Side-chain edits in a nanobody modelled against bacterial ClpS

ClpS is a bacterial adaptor protein that delivers substrates to a Clp protease. The site considered here was a largely helical surface where acidic side chains lay among aromatic and aliphatic ones.

Target sequence: MSTDVPFLPFEQGDPSHDEVVEIALPTRVVLYNDDWHTFDEVIEQIIRATSCSYDHAEACTYEVHHHGKSIVFEGDMGDCLRVSSVLEEISLHTQLEC

Starting nanobody, 124 residues: QVQLQESGGGLVQAGGSLRLSCATSTHISDFTAMAWFRQAPGKEREFVAVLRISLGYTDYANSVKNRFTISRDNAKNTVYLQMNSLKPEDTAVYYCAARSPDRYGTSEEAFDNWGQGTQVTVSS

Backbone model:
Amino acid sequence: MSTDVPFLPFEQGDPSHDEVVEIALPTRVVLYNDDWHTFDEVIEQIIRATSCSYDHAEACTYEVHHHGKSIVFEGDMGDCLRVSSVLEEISLHTQLEC
Amino acid sequence: QVQLQESGGGLVQAGGSLRLSCATSTHISDFTAMAWFRQAPGKEREFVAVLRISLGYTDYANSVKNRFTISRDNAKNTVYLQMNSLKPEDTAVYYCAARSPDRYGTSEEAFDNWGQGTQVTVSS
């Protein structure tokens, strides 16, 4: 639920519905741990999906291994879908969060 | 017990080149990364270059990019640092370091095997 906060000098009551200015939260791609992939496979796929540095991909992979999951990318929905798709090309498990 | 031995240091004029070598007593593939660090007199030891062993990715400190190149020769269990266009600011003791499995990152603390160092002196 969001409250509409428009740029308006005055606002009349709106009986049909509240004008909600939804502040779009960035979408995130979450990668989950599994027992099927090596560290190197995960690192390389994160780089391929996100174009991040090796150090970032390595840190994410470490976090997935030790904490079960990691946010590997944040952006608009279209970019997150593309990143998730690339990660899942090798059967990694991902989820989008908003 | 893993041993790392640096060689190839010496005195060189500014603008010159040197190649450092780091021989390991075990296969390079036993490590996840090998790196060069350096320590100038009165300064803290700083990162120079890293080679990630399995995937081959390299990175360099900004101060040495495009002048230094890290490489390896698996048959000789040796990692190299080719140093070109040397400057007096490159004068330091250069250390080879290796990172065991289950470690990550390129900070000094990530590396658990160290050589004794080799002196590089660049004269003006």

Residues are numbered sequentially along each chain, without an antibody numbering scheme. All structures and changes in binding came from computer prediction, and none was measured experimentally.

The site comprised the target's Asp40, Ile43, Glu44, Ile47, Tyr54, Asp55, Glu58, Ala59 and Tyr62 in helices, and Ser53 in a loop. In the starting nanobody's CDR2 loop, Arg52 lay against target Tyr54 and formed a salt bridge with Asp55, near the binder's like-charged Asp59. Binder Ser54 hydrogen-bonded to target Asp40, Leu55 rested on Asp40 and Glu44, and Tyr57 covered Ile47 and Tyr54. From CDR3, Arg99 and the Gly105 backbone engaged target Glu58, while Tyr104 spread over Glu58, Ala59 and Tyr62.

Every edit below is in the nanobody. Each mutant was built on and compared with the working design, meaning the best so far, initially the starting sequence.

Gly105Arg, in CDR3, was predicted to destabilize the complex severely. The glycine had made a backbone hydrogen bond to target Glu58, whereas the mutant could not be placed reliably on ClpS. Arginine might seem a natural partner for glutamate, but glycine permits close approach and unusual backbone angles, and the loop may have needed either.

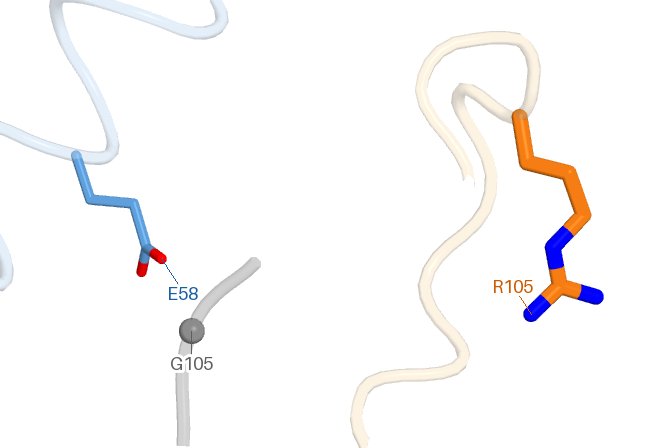
Gly105Arg overlaid on the earlier pose near target Glu58, with the old residue in gray, the new in orange and the target's residues in blue. Here and below, any dashes link polar atoms that lie close in one sampled model; the text counts only contacts that most of the models share.

With Arg52Ile in CDR2, predicted affinity decreased sharply. Arginine had both lain against target Tyr54 and paired with Asp55, and no convincing binding mode remained without it. Short, branched isoleucine has no charge and probably lacked the reach to replace the contact with the ring.

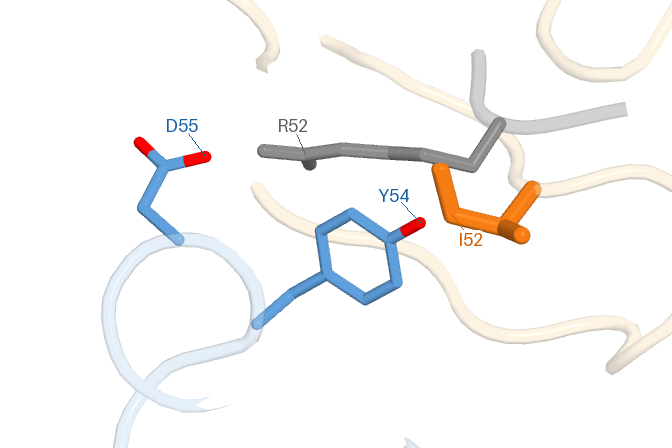
Arg52Ile beside target Tyr54 and Asp55.

Computed binding went far down for Thr106Arg. This CDR3 threonine had only grazed target Asp55, and the mutant's placement was uncertain. So faint a contact does little to explain the loss, though a long, charged side chain may have crowded the loop or the nearby arginines.

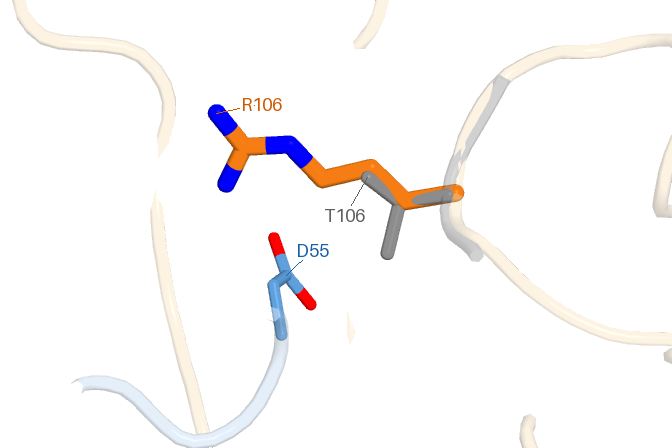
Thr106Arg superimposed on the earlier pose, with target Asp55.

Arg52Glu produced a large decrease in predicted affinity. The salt bridge to target Asp55 was no longer possible, and no dependable pose emerged. Reversing the charge would put a carboxylate near the target's Asp55 and Glu58, so repulsion was a plausible cause.

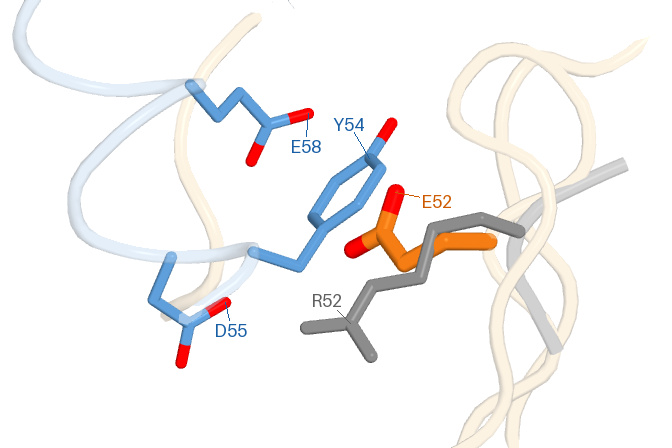
Arg52Glu laid onto the earlier pose among target Tyr54, Asp55 and Glu58.

The Ile53Trp mutant was predicted to form a much less stable complex. Ile53 had no persistent target contact, yet replacing it left the docking unresolved, so the contacts offered no explanation. The bulky indole might have distorted CDR2 between the contacting residues on either side.

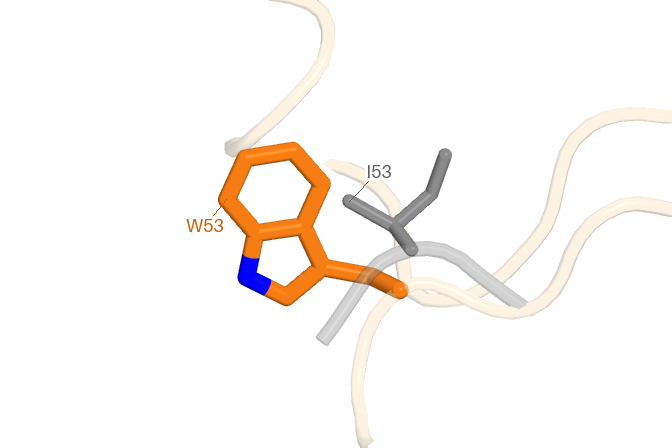
Ile53Trp on the earlier pose, with no target residue close enough to draw.

For Arg52Asp/Ser54Gly/Arg99Gln, computed binding fell steeply. These edits removed the side chains that had paired with target Asp55, Asp40 and Glu58, respectively, and the model found no firm arrangement. Trading two positive charges for an acid and an amide probably suited this acidic surface poorly, although the blame could not be divided among the edits.

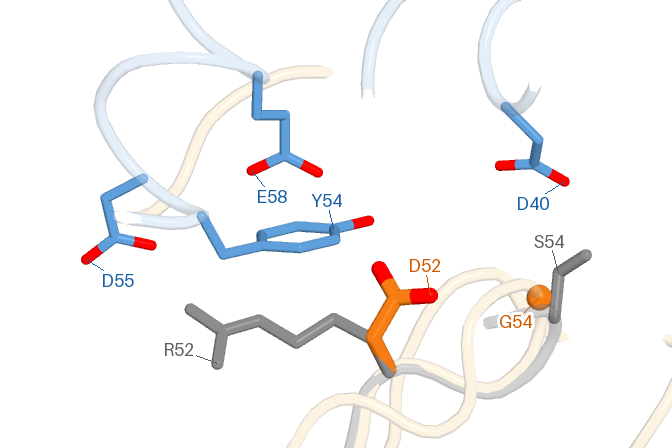
Arg52Asp and Ser54Gly overlaid on the earlier pose, with target Asp40, Tyr54, Asp55 and Glu58.

Ser54Leu/Tyr57Leu was predicted to destabilize the complex greatly. Binder Ser54 had hydrogen-bonded to target Asp40, and Tyr57 had covered Ile47 and Tyr54, but the mutant had no trustworthy pose. Leucine offers neither a hydroxyl nor a flat ring, so either edit could have been responsible.

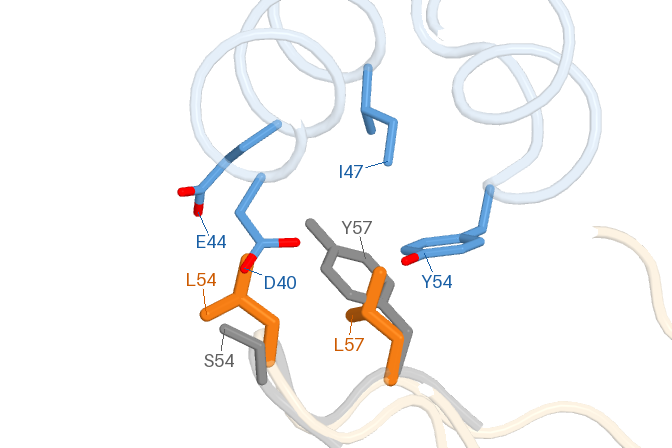
Tyr57Leu and Ser54Leu on the earlier pose, facing target Asp40, Glu44, Ile47 and Tyr54.

Tyr57Leu alone also lowered predicted affinity substantially. Even with the serine retained, the nanobody did not settle on the site. Hydrophobicity by itself was apparently insufficient against target Ile47 and Tyr54, where tyrosine's broad ring or its hydroxyl may have mattered. This edit could account for the preceding loss, leaving the effect of Ser54Leu unknown.

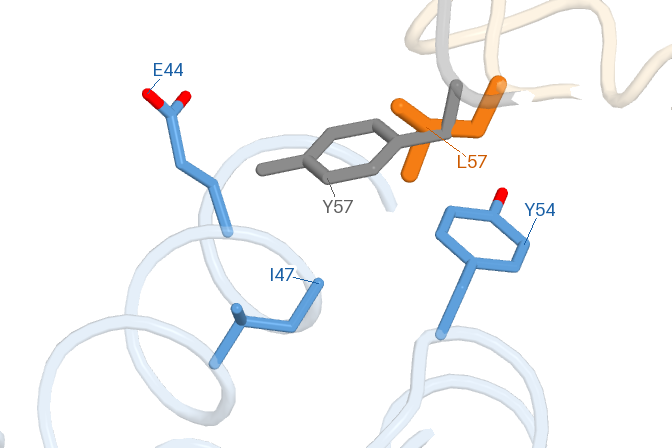
Tyr57Leu next to target Glu44, Ile47 and Tyr54.

With Tyr104Ile in CDR3, computed binding went up, and the mutant became the working design. Tyrosine had contacted target Glu58, Ala59 and Tyr62, while isoleucine kept Glu58 and Tyr62 but gave up Ala59. A compact aliphatic group may have fitted better between the glutamate's methylene groups and the aromatic ring. Touching more residues was evidently no guarantee of a better prediction.

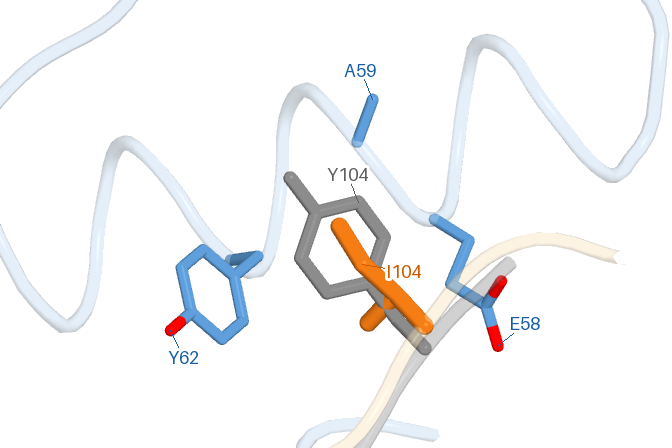
Tyr104Ile against target Glu58, Ala59 and Tyr62.

Ser54Ala/Leu55Phe/Thr106Ala caused a large drop in predicted affinity. In the working design, binder Ser54 bonded to target Asp40, Leu55 now rested on Asp40 and Ile43, and Thr106 brushed Asp55. The mutant's contacts could not be assigned with confidence. Losing the serine hydroxyl or forcing a ring into the leucine's space might have hurt, but neither was tested alone.

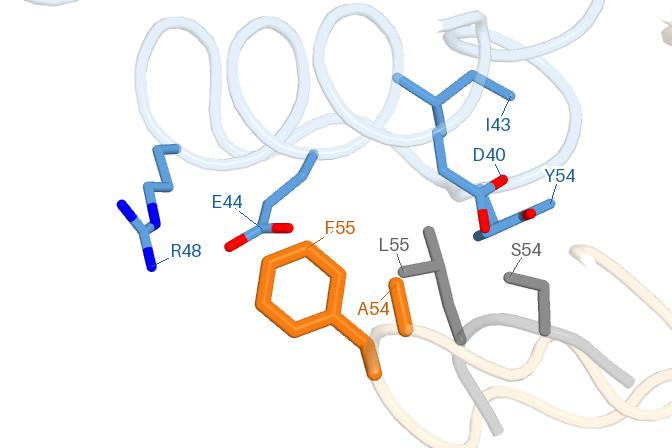
Leu55Phe and Ser54Ala with target Asp40, Ile43, Glu44, Arg48 and Tyr54.

Arg52Tyr/Asp102Tyr/Thr106Ile was predicted to stabilize the complex, and all three edits entered the working design. Binder Tyr52 kept the contact with target Tyr54 but gave up the salt bridge to Asp55. In CDR3, Asp102 had hydrogen-bonded to target His66, whereas Tyr102 only skimmed Tyr62, and Ile106 remained marginally in touch with Asp55. Elsewhere, binder Leu55 gained a contact with target Tyr54, and binder Asp59 was no longer close to target Asp55.

Better packing around target Tyr54 and relief of the acid-to-acid repulsion could both have helped, though no single edit could be credited. The salt bridge was dispensable in this combination. Perhaps tyrosine, like arginine, supplied the reach and flat surface that isoleucine and the acids lacked at position 52.

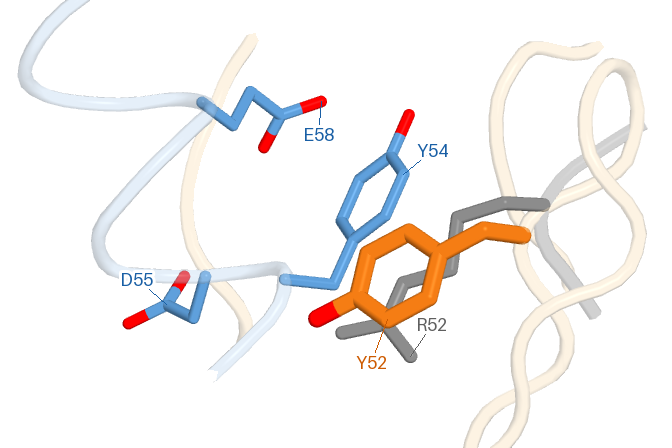
Arg52Tyr beside target Tyr54, Asp55 and Glu58.

Computed binding went down markedly with Leu55Val/Ile104Leu. Binder Leu55 had lain against target Asp40, Ile43 and Tyr54, and Ile104 against Glu58 and Tyr62, but the mutant yielded no reliable complex. Both edits preserved hydrophobicity while moving a branch point, and valine also shortened the side chain. Shape therefore seemed to matter at one or both positions.

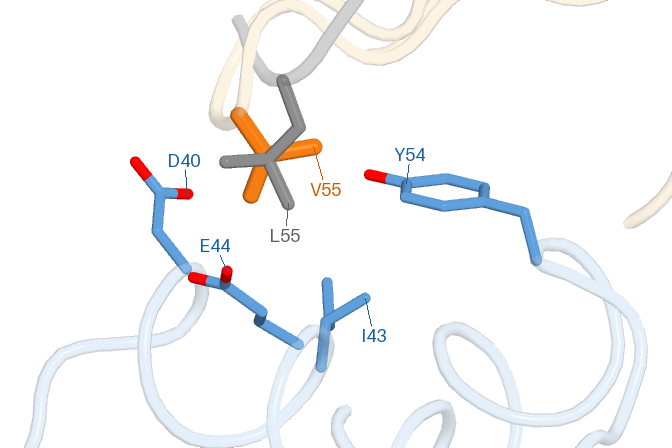
Leu55Val with target Asp40, Ile43, Glu44 and Tyr54.

Ser54Asn/Arg99Asn/Ile104Tyr was predicted to weaken the complex considerably. The edits altered the partners of target Asp40, Glu58 and Tyr62, and left the pose in doubt. Asparagine is bulkier than serine, and it is too short and uncharged to reproduce arginine's salt bridge with Glu58. The return to tyrosine also undid an earlier predicted gain, so several causes were plausible.

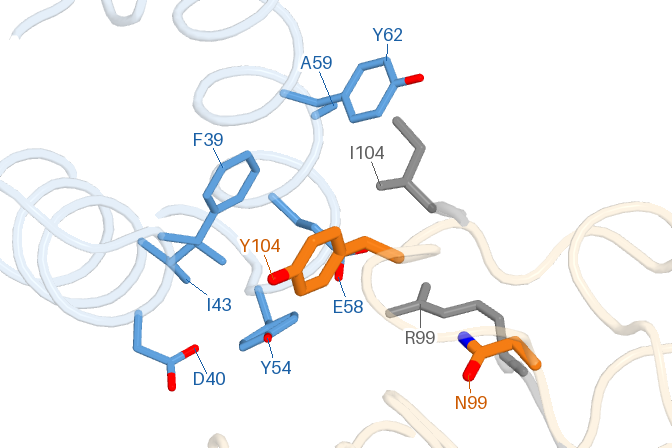
Ile104Tyr and Arg99Asn overlaid on the earlier pose, with target Phe39, Asp40, Ile43, Tyr54, Glu58, Ala59 and Tyr62.

Predicted affinity decreased heavily for Leu55Ile/Tyr57Lys/Arg99Lys. The two CDR2 residues had flanked target Tyr54, Arg99 had paired with Glu58, and no credible docking survived their replacement. Lysine at 57 would bring charge toward the nonpolar Ile47, while at 99 it would keep the charge but lose arginine's forked hydrogen-bonding group. The combined result could not show whether the milder edits were tolerable.

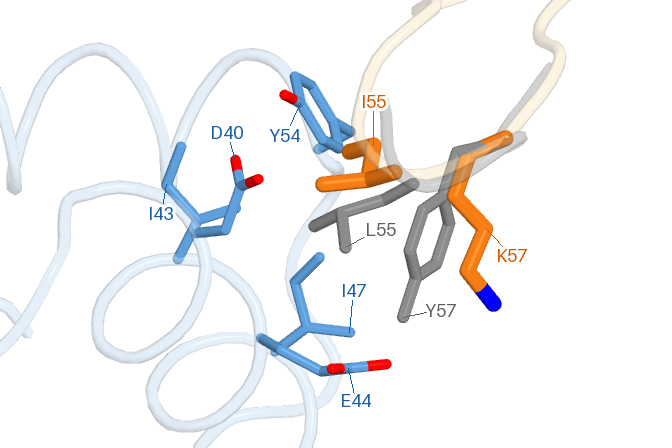
Leu55Ile and Tyr57Lys on the earlier pose, near target Asp40, Ile43, Glu44, Ile47 and Tyr54.

Tyr52Phe/Ser54Lys/Ile104Phe sent computed binding far down. The original residues had contacted target Tyr54, Asp40, and Glu58 with Tyr62, respectively, whereas the mutant's orientation was undetermined. Lysine may have been too long for the serine's place despite its complementary charge, and phenylalanine put a ring back at 104. Whether binder Tyr52 needed its hydroxyl remained open.

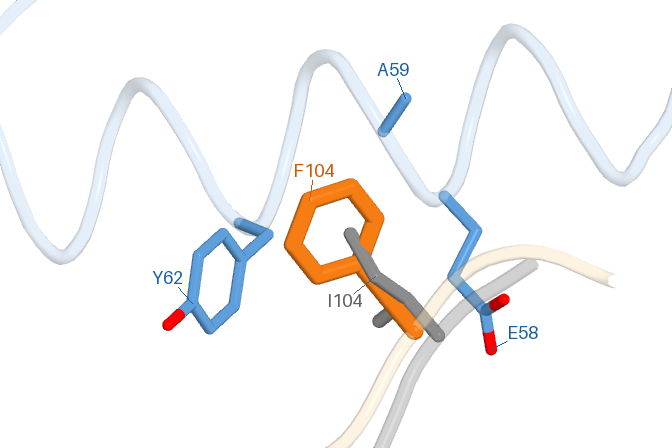
Ile104Phe facing target Glu58, Ala59 and Tyr62.

Thr32Asn/Tyr102Asp increased predicted affinity, and both edits were carried into the working design. Position 32, in CDR1, had no lasting target contact before or after. The restored Asp102 only brushed target Tyr62, as the tyrosine had, without regaining the bond to His66. The contacts did not explain the gain, which may have come from loop conformation. Tyr102, at least, was not required in this background.

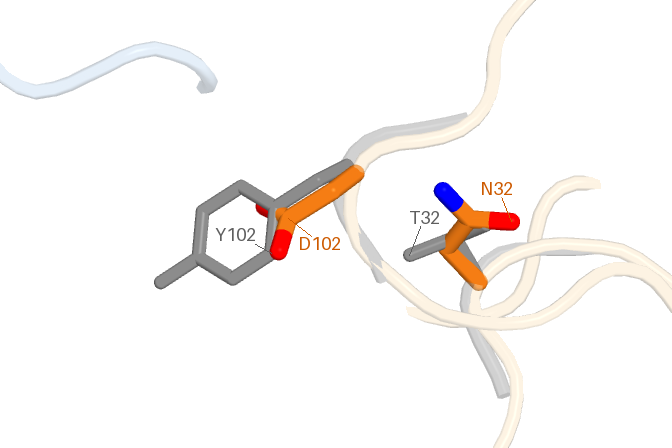
Tyr102Asp and Thr32Asn, with no target residue near enough to be shown.

Asp102Leu/Gly105Pro was predicted to be strongly destabilizing. Binder Asp102 had lightly touched target Tyr62, and Gly105 by now only grazed Asp55 and Glu58, yet the mutant could not be docked convincingly. Proline restricts the backbone and removes its amide hydrogen, which fits the idea that this loop needed glycine, although the leucine could also have contributed.

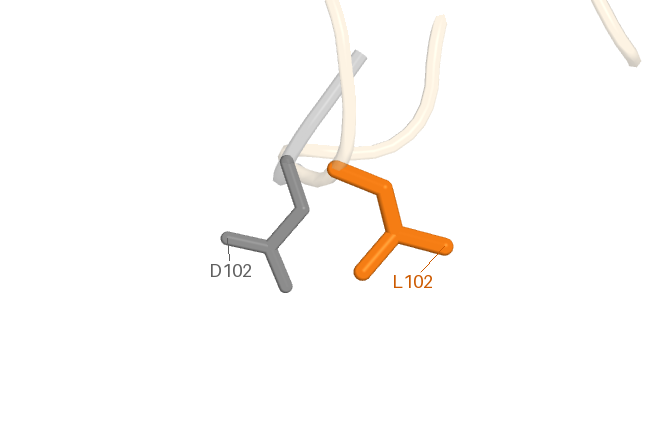
Asp102Leu superimposed on the earlier pose, where no target residue is close enough to appear.

The best design overall was the working design reached with Thr32Asn/Tyr102Asp. It differed from the start by Thr32Asn/Arg52Tyr/Tyr104Ile/Thr106Ile, had much higher predicted affinity, and gave a confidently modelled interface.

Final sequence: QVQLQESGGGLVQAGGSLRLSCATSTHISDFNAMAWFRQAPGKEREFVAVLYISLGYTDYANSVKNRFTISRDNAKNTVYLQMNSLKPEDTAVYYCAARSPDRIGISEEAFDNWGQGTQVTVSS

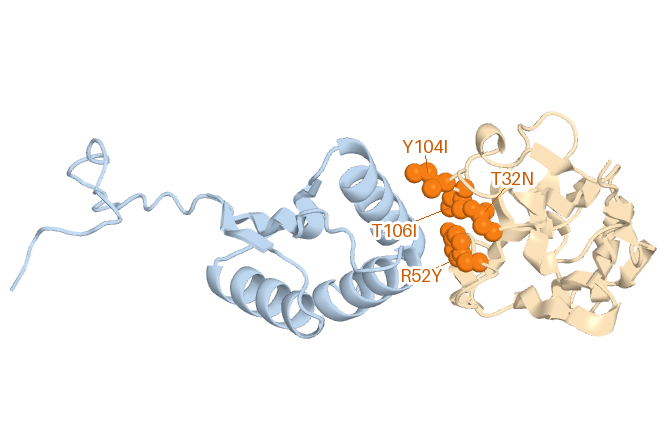
The whole final complex, with ClpS in pale blue, the nanobody in pale orange and side chains that differ from the start as orange spheres.

On the CDR2 side, the predictions favored a cluster of binder Tyr52, Leu55 and Tyr57 around target Tyr54. Leu55 also rested on target Asp40, while Tyr57 covered Ile47 and, in the final model, hydrogen-bonded to Glu44. The small, polar Ser54 supplied a hydrogen bond to target Asp40. On the CDR3 side, they favored a compact, branched Ile104 against target Glu58 and Tyr62, a positively charged Arg99 paired with Glu58, and glycine at 105. Support was most direct for Tyr57, Ile104 and Gly105, since binder positions 54, 55 and 99 were changed only in combinations.

The predictions disfavored an acid or isoleucine at binder position 52, leucine in place of the ring at 57, tryptophan at 53, and arginine at 105 or 106. Although the site was acidic, no mutant that added positive charge improved computed binding. What the models favored against ClpS was close-fitting aromatic and aliphatic side chains, with polar groups placed where they could meet the target's Asp40, Glu44 and Glu58.